Side-chain choices in a minibinder against a putative GAF sensor protein

How can a small protein cover a long helical surface where oily side chains are mixed with polar and charged ones? It has to bury the hydrophobic parts without crowding them or stranding polar groups away from water. That is the problem a putative GAF sensor protein from Desulfovibrionaceae poses for this 66-residue minibinder, whose two helices are joined by a loop.

Target sequence: MGATRLYKAIYEITRSVNSSLEPKKVLSTIAEKVATVMELKGCFIRLLDRTGETLLADASYGLSERYEQKGPVEVAKSLLDQEVLQGKIVNIPDVRSDKRFQYPEEAAKEGLVSLVVLPLTARGEKVTGVLRVYSGQLREFSEEELDFLKCVADLSGLALENARMFHALKRASELANDYIYRMDD

Starting binder: MDFKKLTFEERVVMYNMLKILVIFLGKLQRLIKKHGVKDQELVQGTKDLKQEYKEQAAYLLSLIKQ

Every structure and every change in binding described here is computed, and none is confirmed by measurement. Each round makes one or more mutations in the baseline, the best binder so far.

1. How does Val37→Asn/Leu42→Met affect the bound state? It is predicted to destabilise it. In the binder's loop, Val37 rests against target Ala3, Thr4 and Tyr7, while Leu42 in the second helix meets target Tyr7, Lys8 and Tyr11. Each replacement keeps only Tyr7. A polar amide and a more flexible chain probably cover this patch less well, though their effects cannot be separated. The starting design remains the baseline.

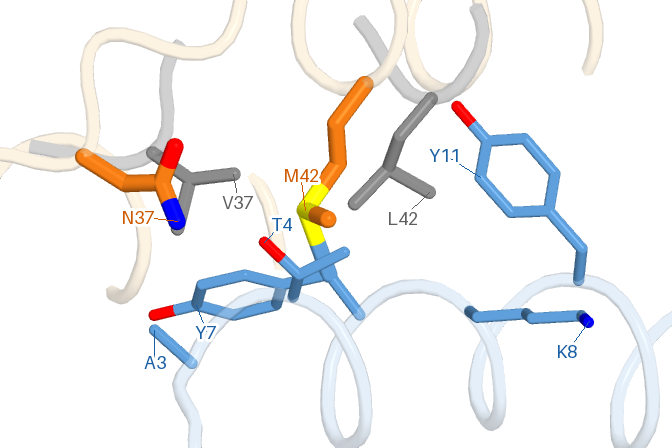
Val37→Asn/Leu42→Met near target Ala3, Thr4, Tyr7, Lys8 and Tyr11, with old side chains grey, new ones orange and target residues blue. Here and below, any dashes link polar atoms that lie close in one sampled model; the text follows the consensus of the predictions, so the two can differ.

2. Would Leu25→Tyr count as an affinity-maturing mutation? No, it erodes predicted affinity and is dropped. Leu25, in the binder's first helix, lies against target Thr14. Tyrosine keeps that contact and adds a hydrogen bond, but binder Leu28 loses target Tyr11 and binder Leu49 loses target Arg15. The large ring may disturb neighbouring packing by more than its hydrogen bond repays.

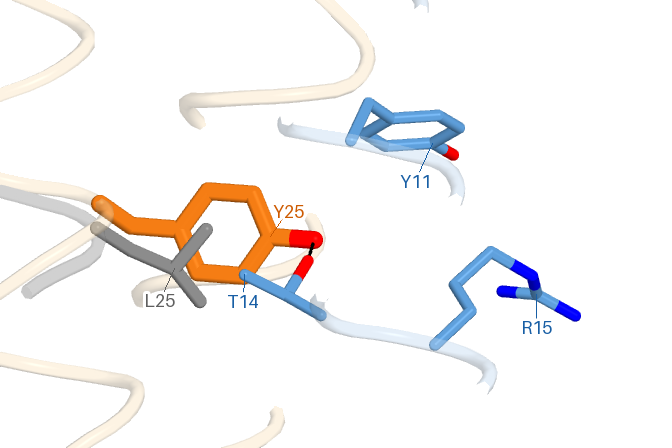
Leu25→Tyr beside target Tyr11, Thr14 and Arg15.

3. Does Leu31→Phe undermine what the baseline does well? Yes, modelled binding weakens, so leucine stays. Late in the first helix, binder Leu31 fits among target Tyr7, Asp147 and Cys151. Phenylalanine no longer meets Asp147, and nearby binder His35 loses target Glu143. A broad, rigid ring plausibly suits this space less well than an aliphatic chain.

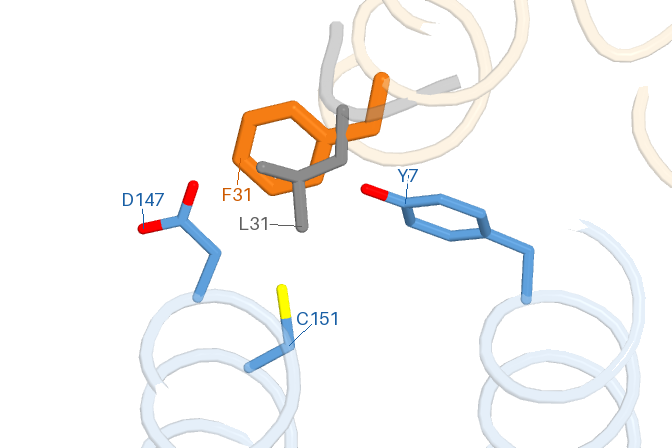
Leu31→Phe among target Tyr7, Asp147 and Cys151.

4. What does Ile20→Val do to the bound state? It stabilises it in the model, and this variant becomes the baseline. Midway along the first helix, valine keeps isoleucine's contact with target Leu158 and adds target Arg123. Binder Met17 and Leu21 now reach Leu158 too, suggesting that a slightly smaller side chain lets this stretch of helix settle against the target.

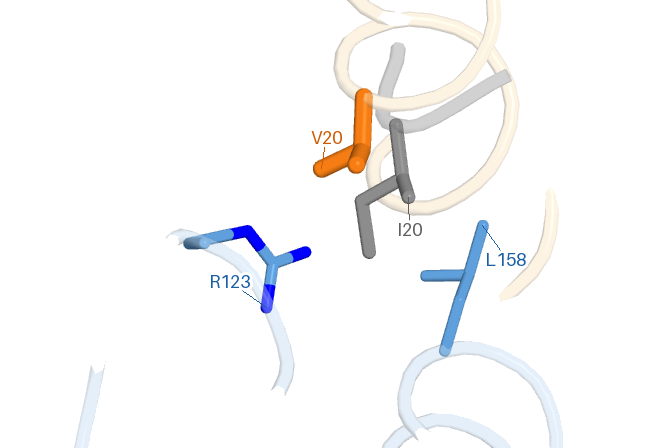
Ile20→Val with target Arg123 and Leu158.

5. Does Leu21→Phe mature affinity? No, predicted affinity falls sharply, and the mutation is discarded. Binder Leu21, in the first helix, touches target Asn18 and Leu158, whereas phenylalanine meets target Val17 and Leu155. Binder Glu10, Val13 and Met17 also lose contacts. The ring seems to need a different niche, unsettling the preceding turns of helix.

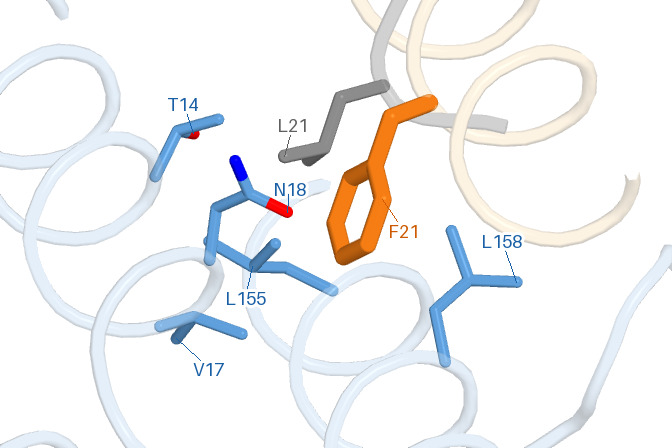
Leu21→Phe amid target Thr14, Val17, Asn18, Leu155 and Leu158.

6. Does Val20→Trp/Tyr53→Ala undercut the baseline's strengths? Yes, computed binding is far weaker, and neither mutation is kept. Tryptophan retains target Arg123 but gives up Leu158, while alanine in the second helix loses tyrosine's contact with target Asn18. Excess bulk at one position, lost coverage at the other, or both could be responsible.

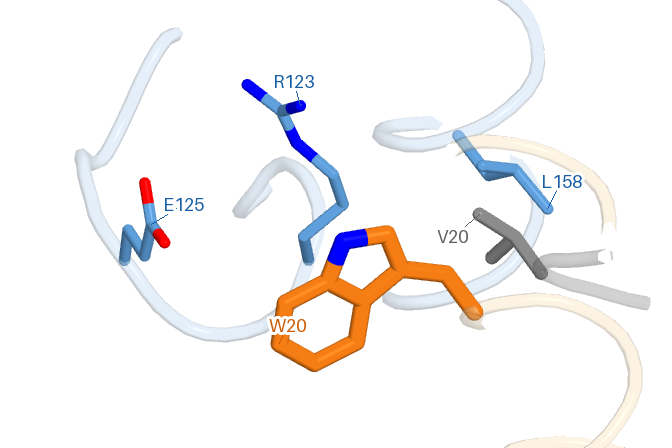
Val20→Trp near target Arg123, Glu125 and Leu158.

7. How would you characterise the impact of Val12→Ile/Thr46→Val? The modelled bound state is essentially unaltered, and the baseline stands. Early in the first helix, isoleucine leans on target Leu169 as valine does. In the second helix, threonine and valine alike only graze target Tyr11. These modest changes of shape apparently bury little that is new.

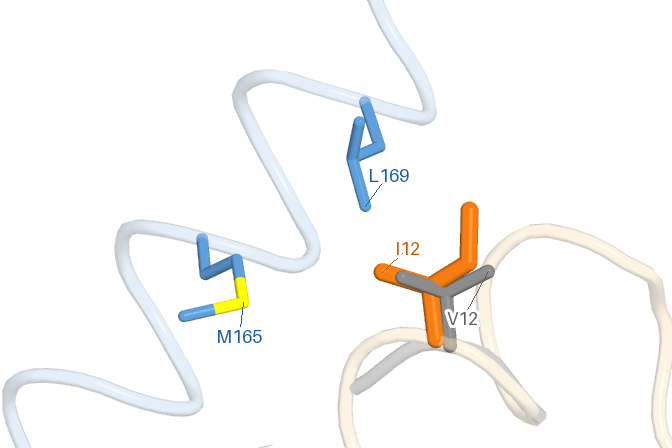
Val12→Ile beside target Met165 and Leu169.

8. Is Lys65→Asn an affinity-maturing change? No, predicted affinity stays flat, and lysine is retained. This position lies at the far end of the second helix, where neither side chain makes lasting contact with the target. Some contacts shift along the first helix, with no evident net effect.

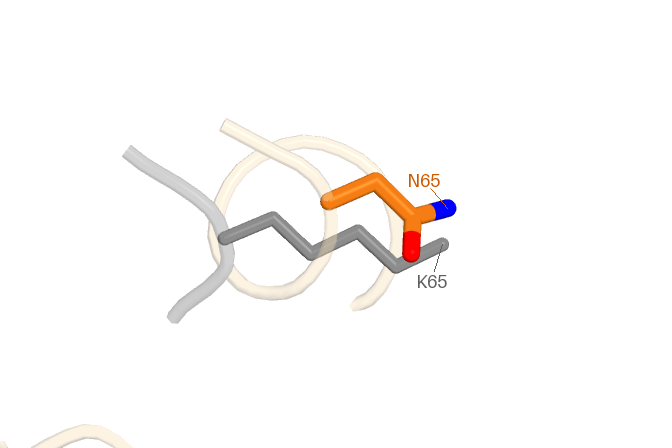
Lys65→Asn, with no target residue close enough to draw.

9. Does Asn16→Ser/Leu31→Ile compromise the baseline's hold? No, it keeps pace in predicted binding, though it is not adopted. Both positions are in the first helix. Serine preserves asparagine's contact with target Met165, and isoleucine keeps target Tyr7 while losing Asp147. Phenylalanine also loses Asp147 in round 3, so its shape looks a likelier cause of that setback than this contact alone.

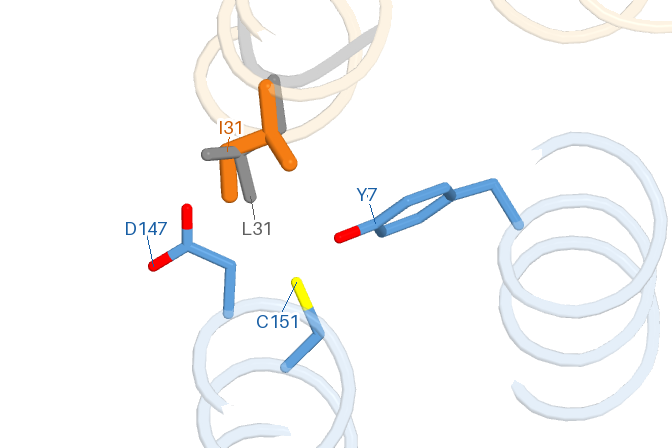
Leu31→Ile among target Tyr7, Asp147 and Cys151.

10. How does the bound state respond to Val37→Ala? It is predicted to be strongly destabilised, so valine stays. From the binder's loop, valine's branched side chain covers target Ala3 and Thr4. Alanine reaches neither and merely brushes target Tyr7. This single mutation suggests that the loop supplies a hydrophobic anchor, a reading that also fits round 1.

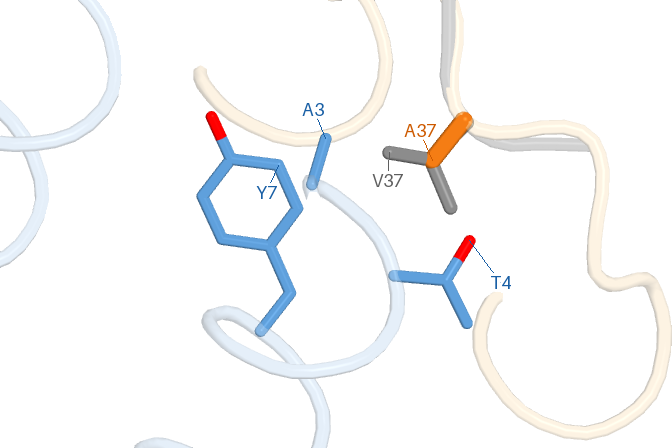
Val37→Ala near target Ala3, Thr4 and Tyr7.

11. Would Glu10→Asn mature affinity? No, computed affinity is about level, and the baseline is unchanged. Either side chain, early in the first helix, lies against target Leu21 and Phe166. These partners are nonpolar, which may explain why glutamate's charge is dispensable.

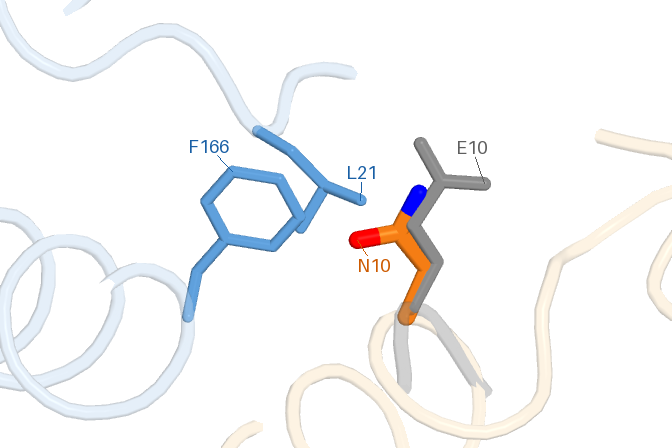
Glu10→Asn beside target Leu21 and Phe166.

12. Does Phe24→Ile undermine the baseline's fit? No, it builds on it, improving predicted binding, and is carried forward. In the first helix, phenylalanine contacts target Ile10, Cys151, Asp154 and Leu155. Isoleucine trades Ile10 and Cys151 for Thr14. Although some contacts elsewhere lapse, binder Met17 gains target Ala159, binder Leu21 gains Thr14, and the backbone of binder Val13 hydrogen-bonds to target Asn162. Removing the ring may let the whole helix seat better.

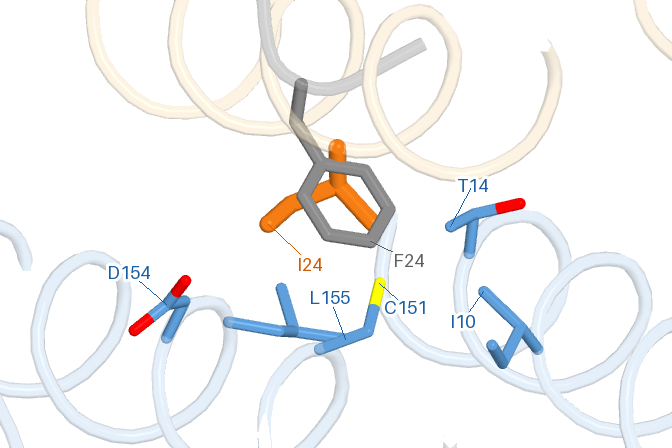
Phe24→Ile amid target Ile10, Thr14, Cys151, Asp154 and Leu155.

13. What is the impact of Leu25→Ile/Leu28→Tyr on the bound state? Its predicted stability hardly moves, and neither first-helix mutation is kept. Isoleucine maintains leucine's contact with target Thr14. Tyrosine holds target Tyr7 and Ile10 but exchanges Tyr11 for a hydrogen bond to Thr14. Near the binder's N-terminus, new packing accompanies the loss of Glu9's hydrogen bond to target Ser173, so gains and losses may cancel.

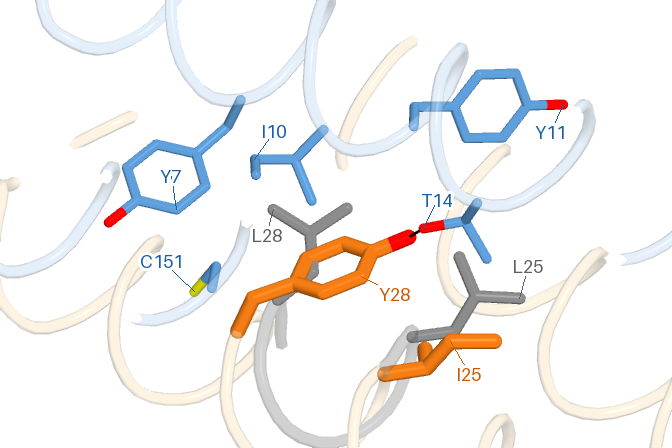
Leu25→Ile/Leu28→Tyr with target Tyr7, Ile10, Tyr11, Thr14 and Cys151.

14. Does Leu49→Lys qualify as affinity maturation? No, expected affinity stays flat, and leucine remains. From the second helix, both residues lie along target Tyr11 and Arg15, although lysine brings a positive charge close to the arginine. Its long hydrocarbon stem probably stands in for leucine, while water may soften the repulsion at its tip.

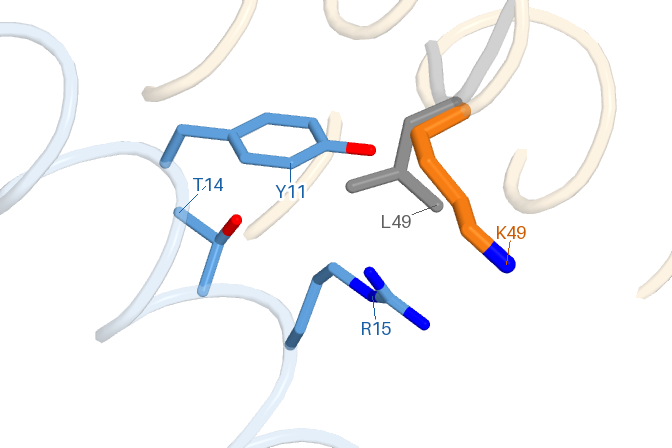
Leu49→Lys near target Tyr11, Thr14 and Arg15.

15. Does Val13→Tyr/Val20→Ile undo what the baseline achieves? No, it builds on it in predicted binding and becomes the new baseline. In the first helix, tyrosine keeps valine's contacts with target Leu21 and Phe166 and its backbone hydrogen bond to Asn162, while adding packing against Pro23 and Asn162. Binder Ile20 retains target Leu158 and also reaches Asn162. The ring plausibly fills room that valine leaves empty, but neither mutation can be credited alone.

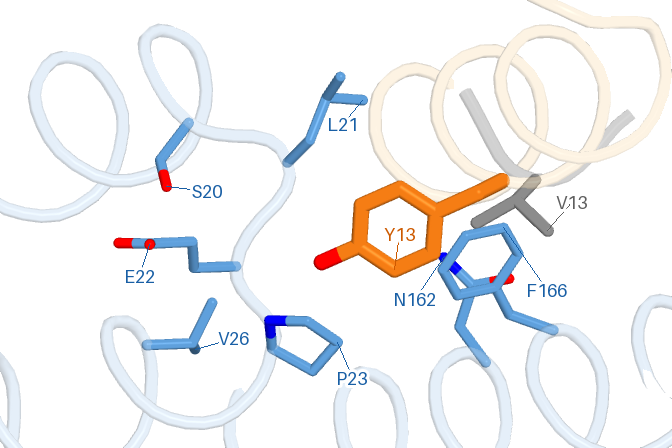
Val13→Tyr among target Leu21, Pro23, Val26, Asn162 and Phe166.

16. How does Lys34→Ser/Gln56→Asp bear on the bound state? The model leaves it about as stable, and the pair is set aside. Serine removes the salt bridges from the end of the first helix to target Glu143 and Asp147. Aspartate, in the second helix, loses glutamine's glancing contact with target Asn18. The bridges may be worth little because water competes well for such charges.

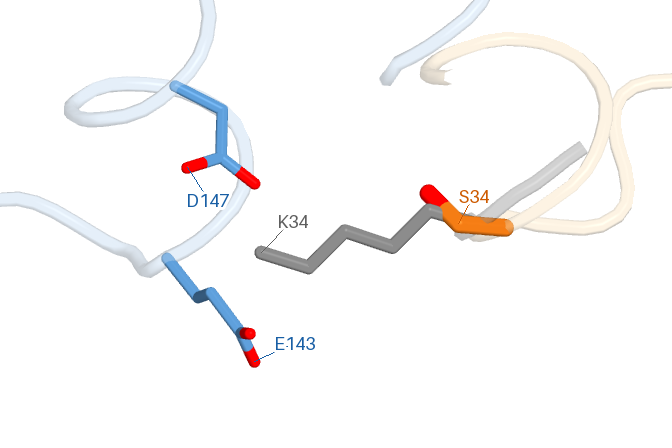
Lys34→Ser beside target Glu143 and Asp147.

17. Would Leu28→Val be considered affinity-maturing? No, predicted affinity is much the same, so the baseline holds. In the first helix, leucine spans target Tyr7, Ile10 and Tyr11, whereas valine reaches only Ile10. New contacts may compensate: binder Lys27 meets target Cys151, binder Leu42 meets target Thr4, and binder Gln56 hydrogen-bonds to target Asn18.

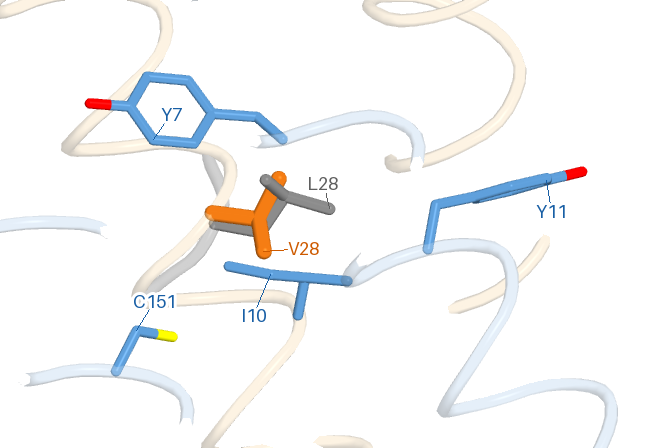
Leu28→Val with target Tyr7, Ile10, Tyr11 and Cys151.

The best design overall comes from round 15. Its interface is modelled with confidence, and its predicted binding is far better than that of the start. It differs only by Val13→Tyr/Phe24→Ile, since position 20 has returned to isoleucine.

Final binder: MDFKKLTFEERVYMYNMLKILVIILGKLQRLIKKHGVKDQELVQGTKDLKQEYKEQAAYLLSLIKQ

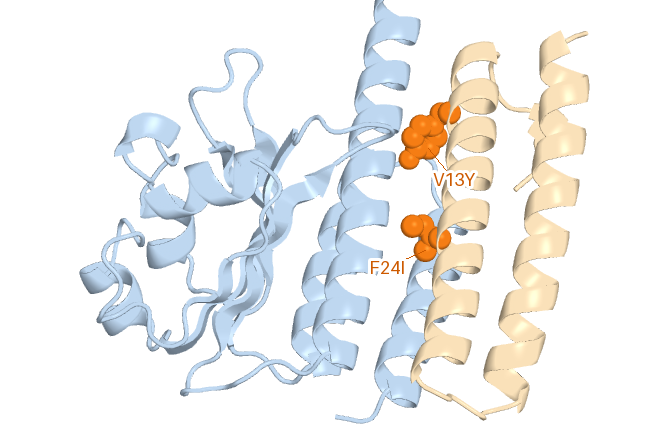
The final complex, with the target pale blue, the binder pale orange and the side chains changed by Val13→Tyr/Phe24→Ile as orange spheres.

What, then, does this target want? The predictions favour a first helix with medium-sized aliphatic side chains at its centre: valine or isoleucine at 20, leucine at 21 and isoleucine at 24, facing the surface around target Thr14, Val17, Leu155 and Leu158. Towards one end they favour binder Tyr13, tested only together with Ile20, against target Leu21, Pro23, Asn162 and Phe166. At the other they favour binder Val37 over target Ala3 and Thr4. Binder Leu42 and Tyr53 are prudent to keep, although neither is tested alone.

The predictions disfavour shrinking position 37 and placing aromatic rings at binder positions 21, 24, 25 or 31, and possibly 20. They tolerate the substitutions tried at 10, 12, 16, 28, 34, 46, 49, 56 and 65. Across these variants, matching a side chain's size to the available space appears to matter more than adding a side-chain hydrogen bond or keeping a peripheral salt bridge.